# Mutating a nanobody against archaeal ribosomal protein L18e

A cysteine near the end of a helix, just before a run of arginines, marks this site on L18e, a protein of the archaeal 50S ribosomal subunit.

Target sequence: MEKMKHGPENIQTLKLVTKLNKKKGLWRRVSEILCASRRRRPEMNVGRLARVTKAGDIAVLPGKLLSGGEIGHAVTIGCMGASAAAKKKVEAAKGKVVALAVLFEKHADGKGVRLLK

Starting nanobody: QVQLVESGGGLVQAGGSLRLSCVVSGSISRPYILGWYRQAPGKQRELVAAIIGGDRLVYVDSVKGRFTISKDNAKKTVYLQMNSLKPEDTADYFCNLLLIGRGGREVWGQGTQVTVSS

Modelled complex:
């Protein structure tokens, strides 16, 4: 059985989900993913990120970016967390890793943002 | 339609305990966040505790270790166990439901007063 957990990041998740839920389209879908059980949060390796994106893409991952594989093109990605190694790989390819909340503030209408799962 | 009814408030001496209940009526078929908020006279309503998606607990710092939020799915009831109460916990306490997704909205209960005397 799944056990309820307390963590210091949960209040930030509550604030973020509440903001995103006020939007339509992409950000509302992100709020649904973030609100669902923790097993539904995606995890994605950098190698998969490379396969599903193109240079210049702006993407949101409502979960964690992991360091497996390589990426050779620039992507701006907002996520709930990233390993230090994953961040370095994305930055070496001239991309950016930002907090999901930061990406939302820059792209509140959701236009041009890809949802990764 | 969804309605929330709080109960369990009252007058208690500092150091005492109360358990608040919030009965959720109606059916919910989408993700949601259940929480407790409070409002002291002259202050804005503030978060106390919440459950995100049924599995992640949220507490504000002022109540950590003293208050416990829990849920009984069979009774459709969310609880707030309040221990080691202080006069600064005196407030009207509200149950809140935030429905997530298309057609999402907030639902509030009527509130239940908690008064902590010194």
């Amino acid at each position: 059985m799944e056990k309820m957990k307390h963590g210091p990041e949960n209040i930030q998740t509550l604030k973020l989900v509440t903001k995103l839920n006020k939007k339509k389209g992409l950000w509302r879908r992100v709020s649904e993913i973030l609100c669902a059980s923790r097993r539904r949060r995606p995890e994605m390796n950098v190698g998969r990120l490379a396969r599903v994106t193109k240079a210049g893409d702006i993407a949101v991952l409502p979960g964690k970016l992991l360091s497996g594989g390589e990426i050779g093109h620039a992507v701006t990605i907002g996520c709930m967390g990233a390993s230090a190694a994953a961040k370095k790989k994305v930055e070496a390819a001239k991309g950016k890793v930002v907090a999901l909340a930061v990406l939302f503030e820059k792209h509140a209408d959701g236009k041009g943002v890809r949802l990764l799962k | 339609q969804v309605q929330l009814v709080e109960s369990g408030g009252g007058l208690v001496q500092a150091g005492g305990s109360l358990r608040l209940s919030c009965v959720v009526s109606g059916s919910i078929s989408r993700p949601y966040i259940l929480g407790w908020y409070r409002q002291a006279p002259g202050k804005q309503r503030e978060l106390v505790a919440a459950i995100i998606g049924g599995d992640r607990l949220v507490y504000v710092d002022s109540v950590k270790g003293r208050f416990t939020i829990s849920k009984d799915n069979a009774k459709k009831t969310v609880y707030l166990q309040m221990n080691s109460l202080k006069p600064e916990d005196t407030a009207d306490y509200f149950c809140n439901l935030l429905l997530i997704g298309r057609g999402g909205r907030e639902v509030w209960g009527q509130g239940t007063q908690v008064t902590v005397s010194s």

All structures and binding changes here are computed predictions, not measurements. Residues are numbered sequentially along each chain, without an antibody numbering scheme.

Initially, the binder's CDR2 loop meets the target's N-terminal stretch, the helix carrying Leu14 and the region around Cys35. CDR1 also touches target Leu14 and Cys35, while CDR3 lies between target Val17 and Glu32. Each candidate mutates the running best binder, and its mutations carry forward only if it improves the prediction.

## 1. Positions 56 and 99

Which way do arginine 56 to methionine and leucine 99 to isoleucine shift predicted affinity?

Result: Neither way; it is likely unchanged. In CDR2, Met56 gives up hydrogen bonds to the target backbone at Leu34, Cys35 and Ala36, but rests against target Arg38 and removes a positive charge near Arg41. In CDR3, Ile99 loses a backbone hydrogen bond to target Asn21. Gains and losses may cancel.

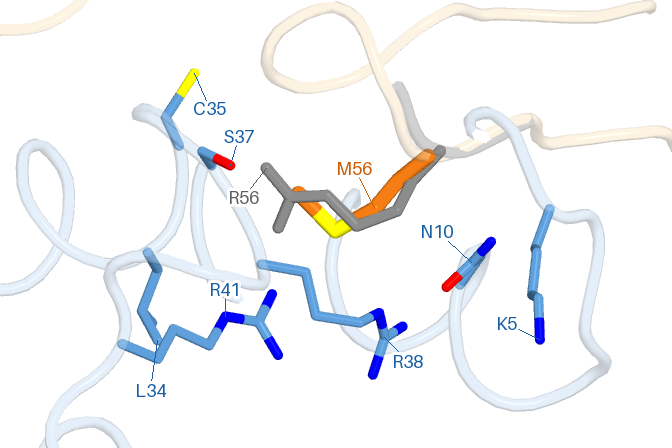
Arginine 56 to methionine near target Cys35, Arg38 and Arg41, with the old side chain gray, the new orange and target residues blue. Only one of the repeated predictions is pictured each time, with dashes for its possible hydrogen bonds; a bond that most other predictions lack is treated as absent in the text.

## 2. Positions 58, 98 and 100

How is predicted binding affected by valine 58 to glutamate, leucine 98 to phenylalanine and isoleucine 100 to valine?

Result: Very negatively. The original residues touch target Ile11, Thr18 and Val17, respectively. Placing a charge against nonpolar target Ile11 may be costly, but the candidate has no reliable modelled placement to inspect.

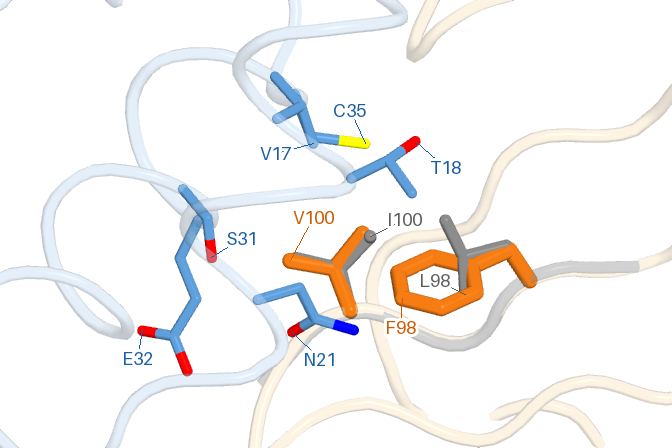
Leucine 98 to phenylalanine and isoleucine 100 to valine, overlaid on the earlier pose near target Val17 and Thr18.

## 3. Positions 53 and 100

With glycine 53 to isoleucine and isoleucine 100 to leucine, is binding predicted to be better or worse than the running best?

Result: Worse. The binder shifts, bringing Ile53 against the target's N-terminal stretch. Ile100 spans target Val17, Asn21, Ser31, Glu32 and Cys35, whereas Leu100 reaches only Met4 and Cys35. Either change of shape could be responsible.

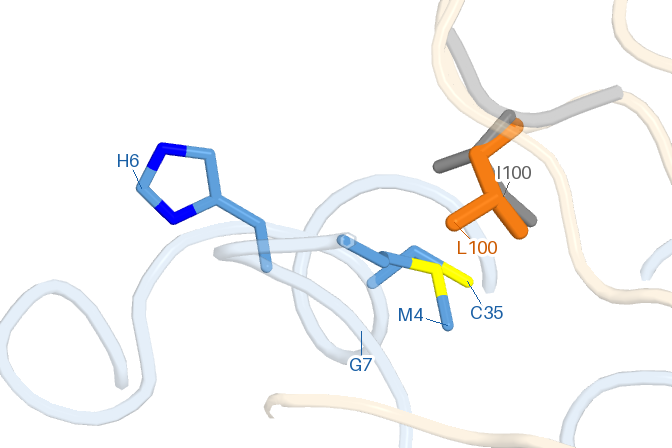
Isoleucine 100 to leucine near target Met4 and Cys35, with the old binder overlaid on the new pose.

## 4. Positions 51 and 58

Are isoleucine 51 to leucine and valine 58 to glutamate expected to enhance or reduce affinity?

Result: Expected to reduce it sharply. No dependable complex emerges. Binder Ile51 has no consistent contact, while Val58 lies against target Asn10 and Ile11. Glutamate, shared with candidate 2, is the likelier cause, though it is not tested alone.

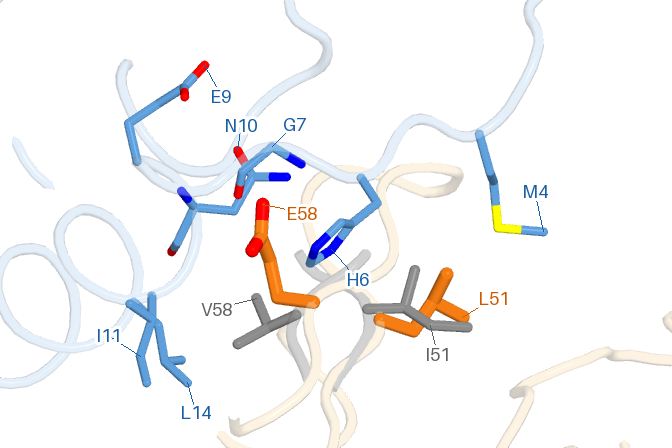
Isoleucine 51 to leucine and valine 58 to glutamate, overlaid on the earlier pose near target Met4, Asn10 and Ile11.

## 5. Positions 33 and 100

Would isoleucine 33 to valine and isoleucine 100 to asparagine compromise the binder's predicted hold?

Result: Yes, probably. In CDR1, the shorter Val33 keeps target Leu14 but loses Val17. Binder Asn100 hydrogen-bonds to target Ser31 but leaves Val17 and Cys35. The polar bond may not repay the lost nonpolar packing.

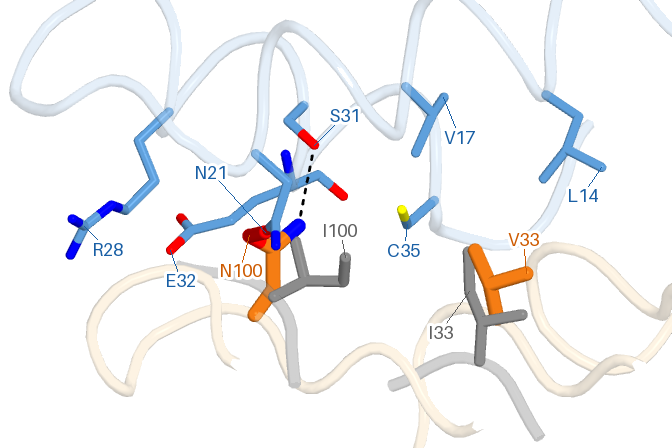
Isoleucine 33 to valine and isoleucine 100 to asparagine near target Leu14, Val17 and Ser31.

## 6. Positions 55 and 100

Do aspartate 55 to tryptophan and isoleucine 100 to histidine weaken predicted binding?

Result: Yes, they do. Trp55 trades hydrogen bonds with the backbone of target Lys5 and Arg38 for bonding to Ala36. Binder His100 hydrogen-bonds to target Asn21 and Ser31 but loses Val17. Either exchange could be unfavorable.

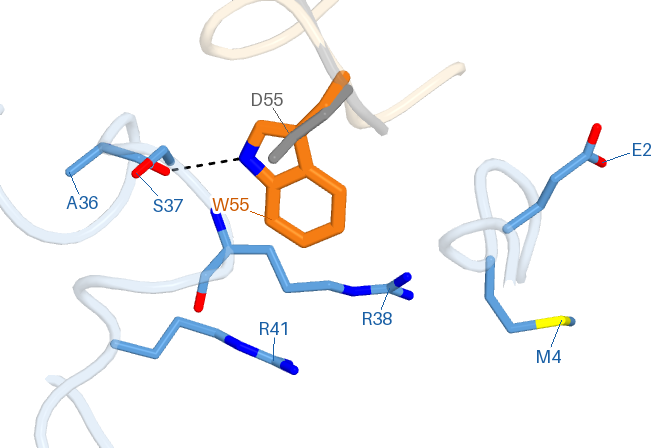
Aspartate 55 to tryptophan near target Ala36, Ser37 and Arg38.

## 7. Positions 33 and 100

Which way do isoleucine 33 to leucine and isoleucine 100 to proline move predicted affinity?

Result: Steeply downward. Both isoleucines touch target Val17, and without them the binder cannot be placed reliably. Proline restricts the backbone and may distort CDR3, though the leucine could contribute.

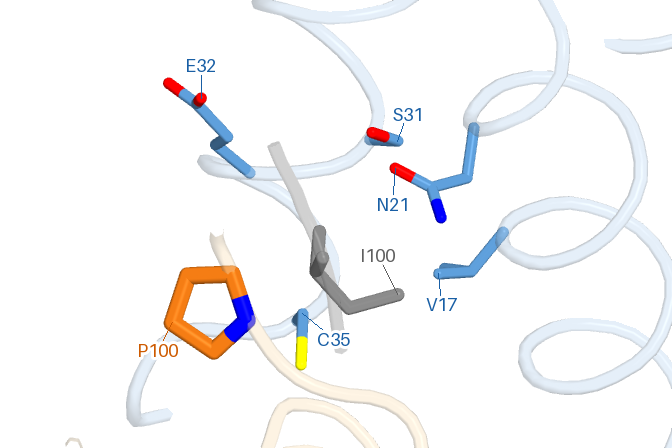
Isoleucine 100 to proline, overlaid on the earlier pose near target Val17, Asn21 and Cys35.

## 8. Position 100

How is modelled binding affected by isoleucine 100 to phenylalanine?

Result: Negatively. The ring touches the same target residues, but binder Ile33 loses target Val17, and binder Gly101 loses its hydrogen bond to target Asn21. The extra bulk probably displaces neighboring contacts.

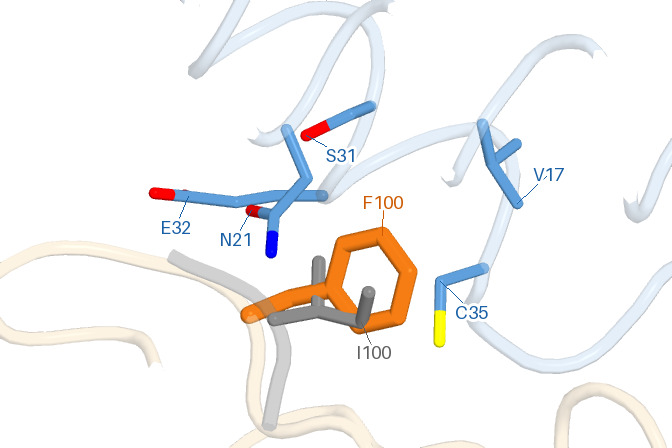
Isoleucine 100 to phenylalanine among target Val17, Asn21 and Cys35.

## 9. Positions 52 and 56

Is a candidate with isoleucine 52 to methionine and arginine 56 to methionine predicted to bind better or worse?

Result: Better; it becomes the running best. Met52 adds target Val17 to its contacts with Thr13, Leu14 and Cys35. Binder Met56 lies against target Cys35, Ser37 and Arg38, and binder Gly53 gains a backbone hydrogen bond with that cysteine. Flexible, uncharged chains may suit this arginine-bordered surface, although neither mutation is isolated.

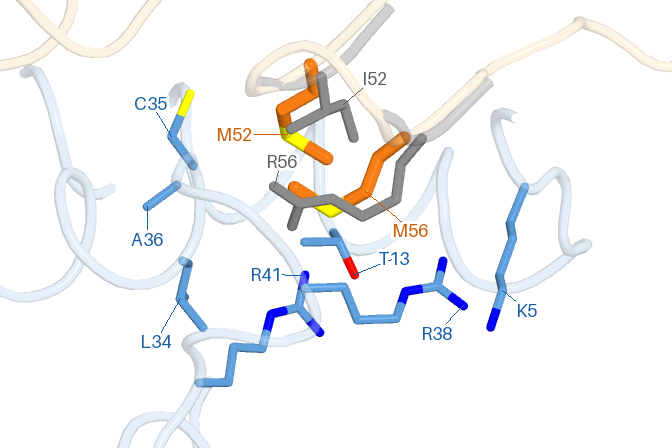
Isoleucine 52 and arginine 56 to methionine near target Thr13, Cys35 and Arg38.

## 10. Positions 33 and 52

Are isoleucine 33 to valine and methionine 52 to glycine expected to enhance or reduce affinity?

Result: Expected to reduce it greatly. Gly52 has no side chain to cover target Thr13, Leu14, Val17 and Cys35, and binder Val33 only grazes the target. The binder shifts, plausibly because its nonpolar center is hollowed out.

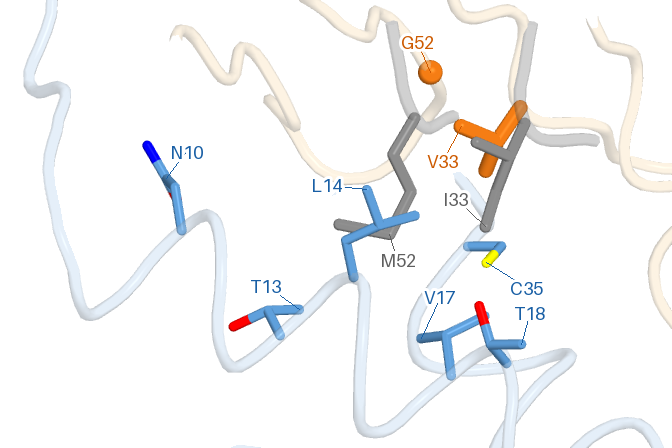
Isoleucine 33 to valine and methionine 52 to glycine near target Thr13, Leu14 and Cys35.

## 11. Positions 53, 101 and 102

Would glycine 53 to asparagine, glycine 101 to arginine and arginine 102 to tyrosine compromise the predicted hold?

Result: Yes, severely. The glycines' backbone hydrogen bonds to target Cys35 and Asn21 disappear, as does position 102's contact with target Arg28. These close backbone approaches may depend on glycine's smallness and flexibility.

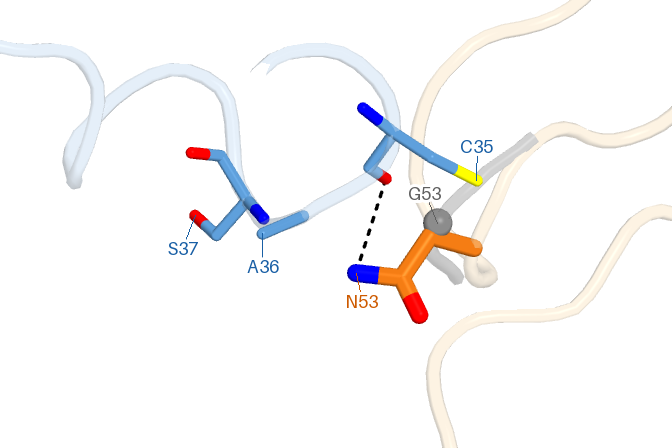
Glycine 53 to asparagine beside target Cys35, Ala36 and Ser37.

## 12. Position 57

Does leucine 57 to phenylalanine weaken predicted binding?

Result: No, it looks unaffected. Phe57 loses backbone hydrogen bonds to target Lys5 and Asn10 and merely brushes Gly7, while binder Pro31 gains target Ala36. The contacts do not explain why this costs so little. Leucine stays.

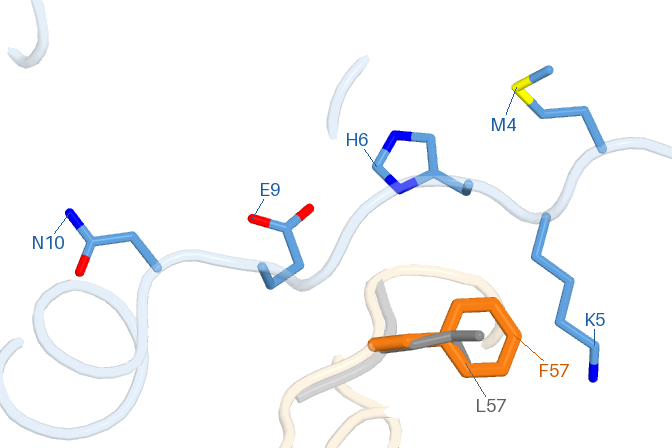
Leucine 57 to phenylalanine near target Lys5, His6 and Asn10.

## 13. Positions 52 and 56

In which direction do methionine 52 to tryptophan and methionine 56 to asparagine shift predicted affinity?

Result: Far downward. Trp52 hydrogen-bonds to target Leu34, and Asn56 to target Ala36 and Arg41, but binder Gly53 loses its bond to target Cys35. The large ring may prop the loop away, or asparagine may pack less well than methionine.

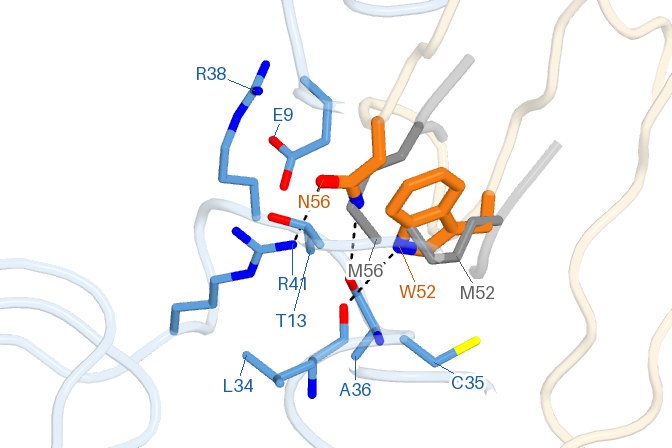
Methionine 52 to tryptophan and methionine 56 to asparagine near target Leu34, Ala36 and Arg41.

## 14. Position 102

How is computed binding affected by arginine 102 to lysine?

Result: It isn't, really. Both long, positive side chains lean from CDR3 onto target Arg28, which may make them interchangeable. Arginine stays.

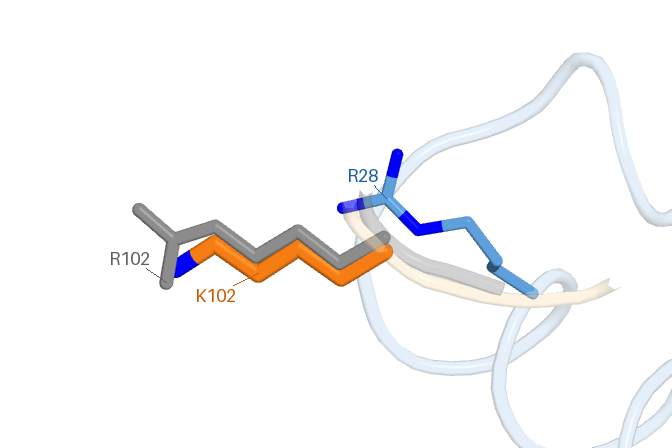
Arginine 102 to lysine beside target Arg28.

## 15. Position 54

Does glycine 54 to arginine give better or worse predicted binding?

Result: Better; this is the new running best. Gly54 hardly reaches the target, whereas Arg54 forms a salt bridge with target Glu2, a backbone hydrogen bond with Ala36 and a contact with Ser37. These gains apparently outweigh the nearby positive charge of target Arg40.

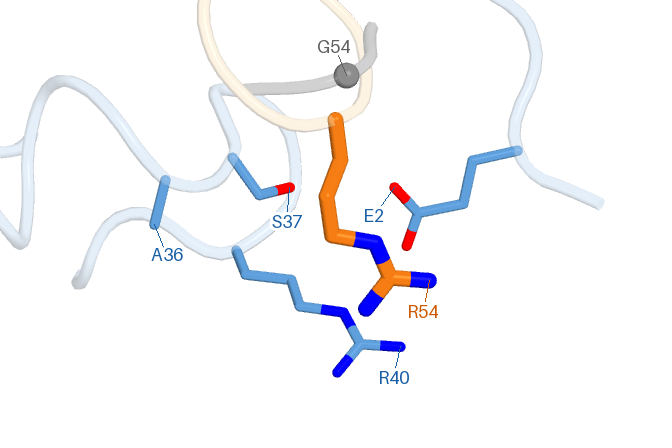
Glycine 54 to arginine near target Glu2, Ala36, Ser37 and Arg40.

## 16. Positions 53 and 57

Are glycine 53 to proline and leucine 57 to isoleucine expected to enhance or reduce affinity?

Result: Expected to reduce it heavily. Pro53, which lacks an amide hydrogen, loses the backbone bond with target Cys35. Binder Ile57 keeps its bond to target Asn10 but leaves Met4, Lys5 and His6. Both losses may loosen CDR2.

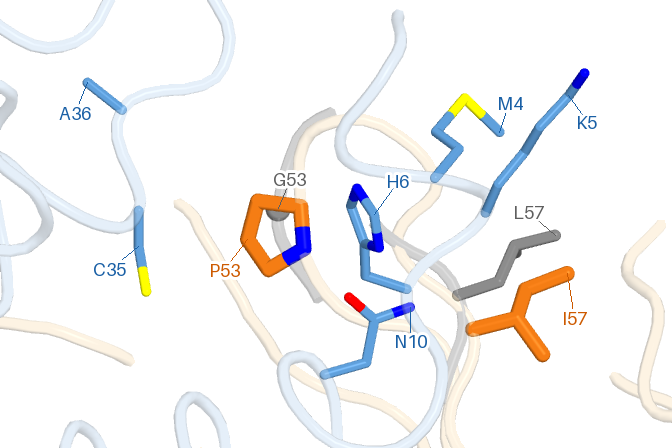
Glycine 53 to proline and leucine 57 to isoleucine near target Lys5, Asn10 and Cys35.

## 17. Positions 57, 100 and 101

Would leucine 57 to glutamine, isoleucine 100 to serine and glycine 101 to glutamate compromise the modelled hold?

Result: Yes, badly. Gln57 bonds to the backbone of target Glu9 instead of Lys5. In CDR3, little Ser100 only skims the surface, and Glu101 loses the bond to target Asn21. Two loops probably lose their grip together.

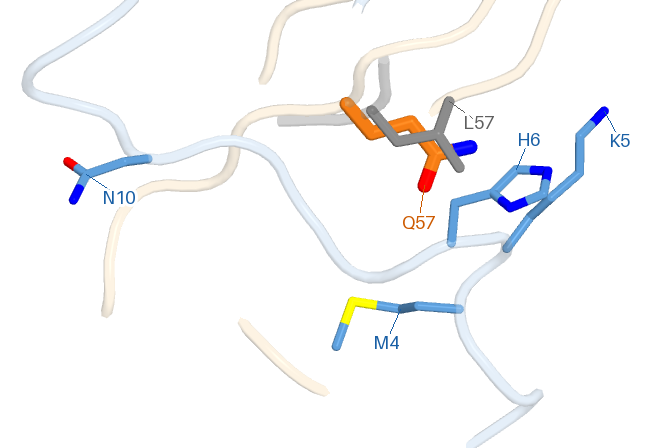
Leucine 57 to glutamine near target Met4, Lys5 and His6.

## 18. Positions 30, 32 and 51

Do arginine 30 to serine, tyrosine 32 to asparagine and isoleucine 51 to phenylalanine weaken predicted binding?

Result: No, they strengthen it, and all three join the running best. Their own contacts do not explain this: the two CDR1 positions still make little or no contact, and position 51 still touches target Met4. Binder Asp55 gains a salt bridge with target Arg39, suggesting an indirect effect.

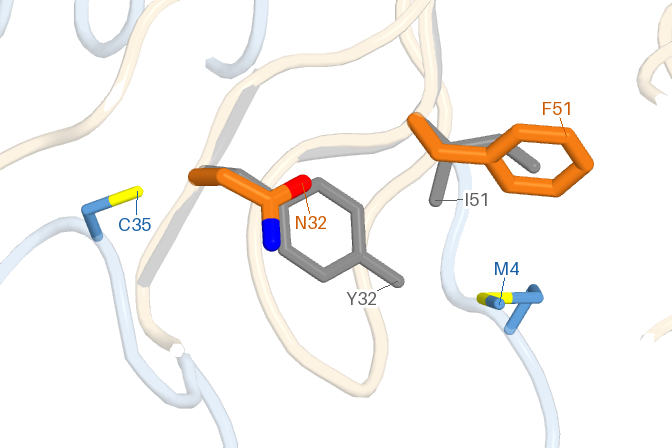
Tyrosine 32 to asparagine and isoleucine 51 to phenylalanine near target Met4 and Cys35.

## 19. Positions 52, 99 and 101

Which way do methionine 52 to lysine, leucine 99 to asparagine and glycine 101 to asparagine shift predicted affinity?

Result: Sharply downward. No trustworthy arrangement emerges. Lysine may bury a charge where methionine covers target Leu14 and Cys35, and the asparagines may disturb CDR3's backbone bonds to target Asn21.

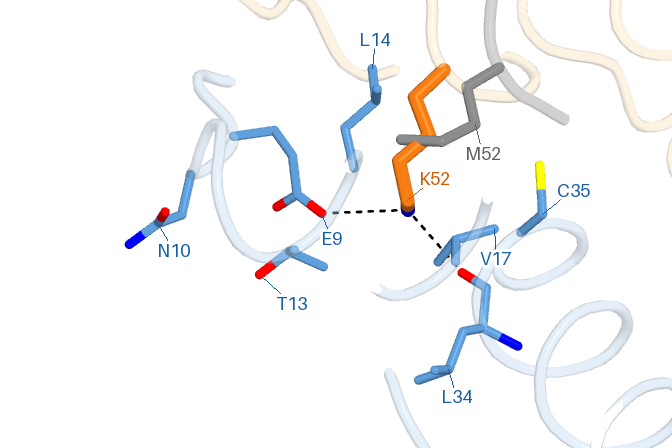
Methionine 52 to lysine, overlaid on the earlier pose near target Thr13, Leu14 and Cys35.

## What the predictions favor

Candidate 18 is the overall best, with far better predicted binding than the start. Its accumulated changes are Ser30, Asn32, Phe51, Met52, Arg54 and Met56.

Final sequence: QVQLVESGGGLVQAGGSLRLSCVVSGSISSPNILGWYRQAPGKQRELVAAFMGRDMLVYVDSVKGRFTISKDNAKKTVYLQMNSLKPEDTADYFCNLLLIGRGGREVWGQGTQVTVSS

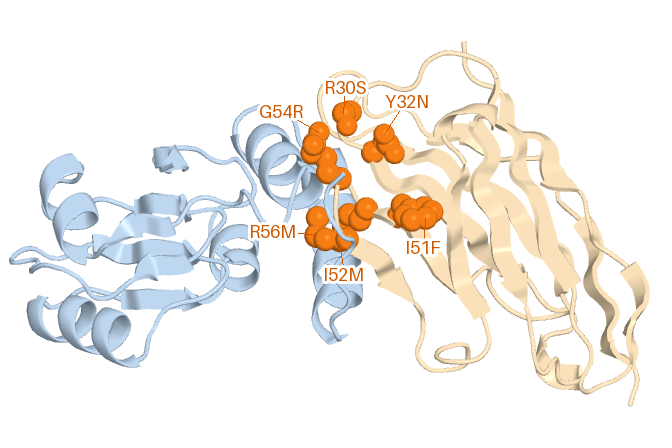
The final complex, with the target pale blue, the binder pale orange and side chains that differ from the start as orange spheres.

The predictions favor medium-sized nonpolar side chains against the target's helices: binder Ile33, Met52, Val58 and Ile100. Every candidate replacing Ile100 fares worse, although only phenylalanine is tested alone.

Along the target's arginine-rich loop, they favor binder Arg54, Asp55 and an uncharged Met56. They also favor glycine at binder positions 53 and 101, whose backbones bond to target Cys35 and Asn21. Binder position 57 tolerates phenylalanine, and 102 tolerates lysine.

They disfavor glutamate at binder position 58, tiny, bulky or charged residues at 52, and proline at 53 or 100. These warnings come from combined mutations, but together they suggest that new polar contacts rarely make up for disturbed packing and lost backbone hydrogen bonds at this site.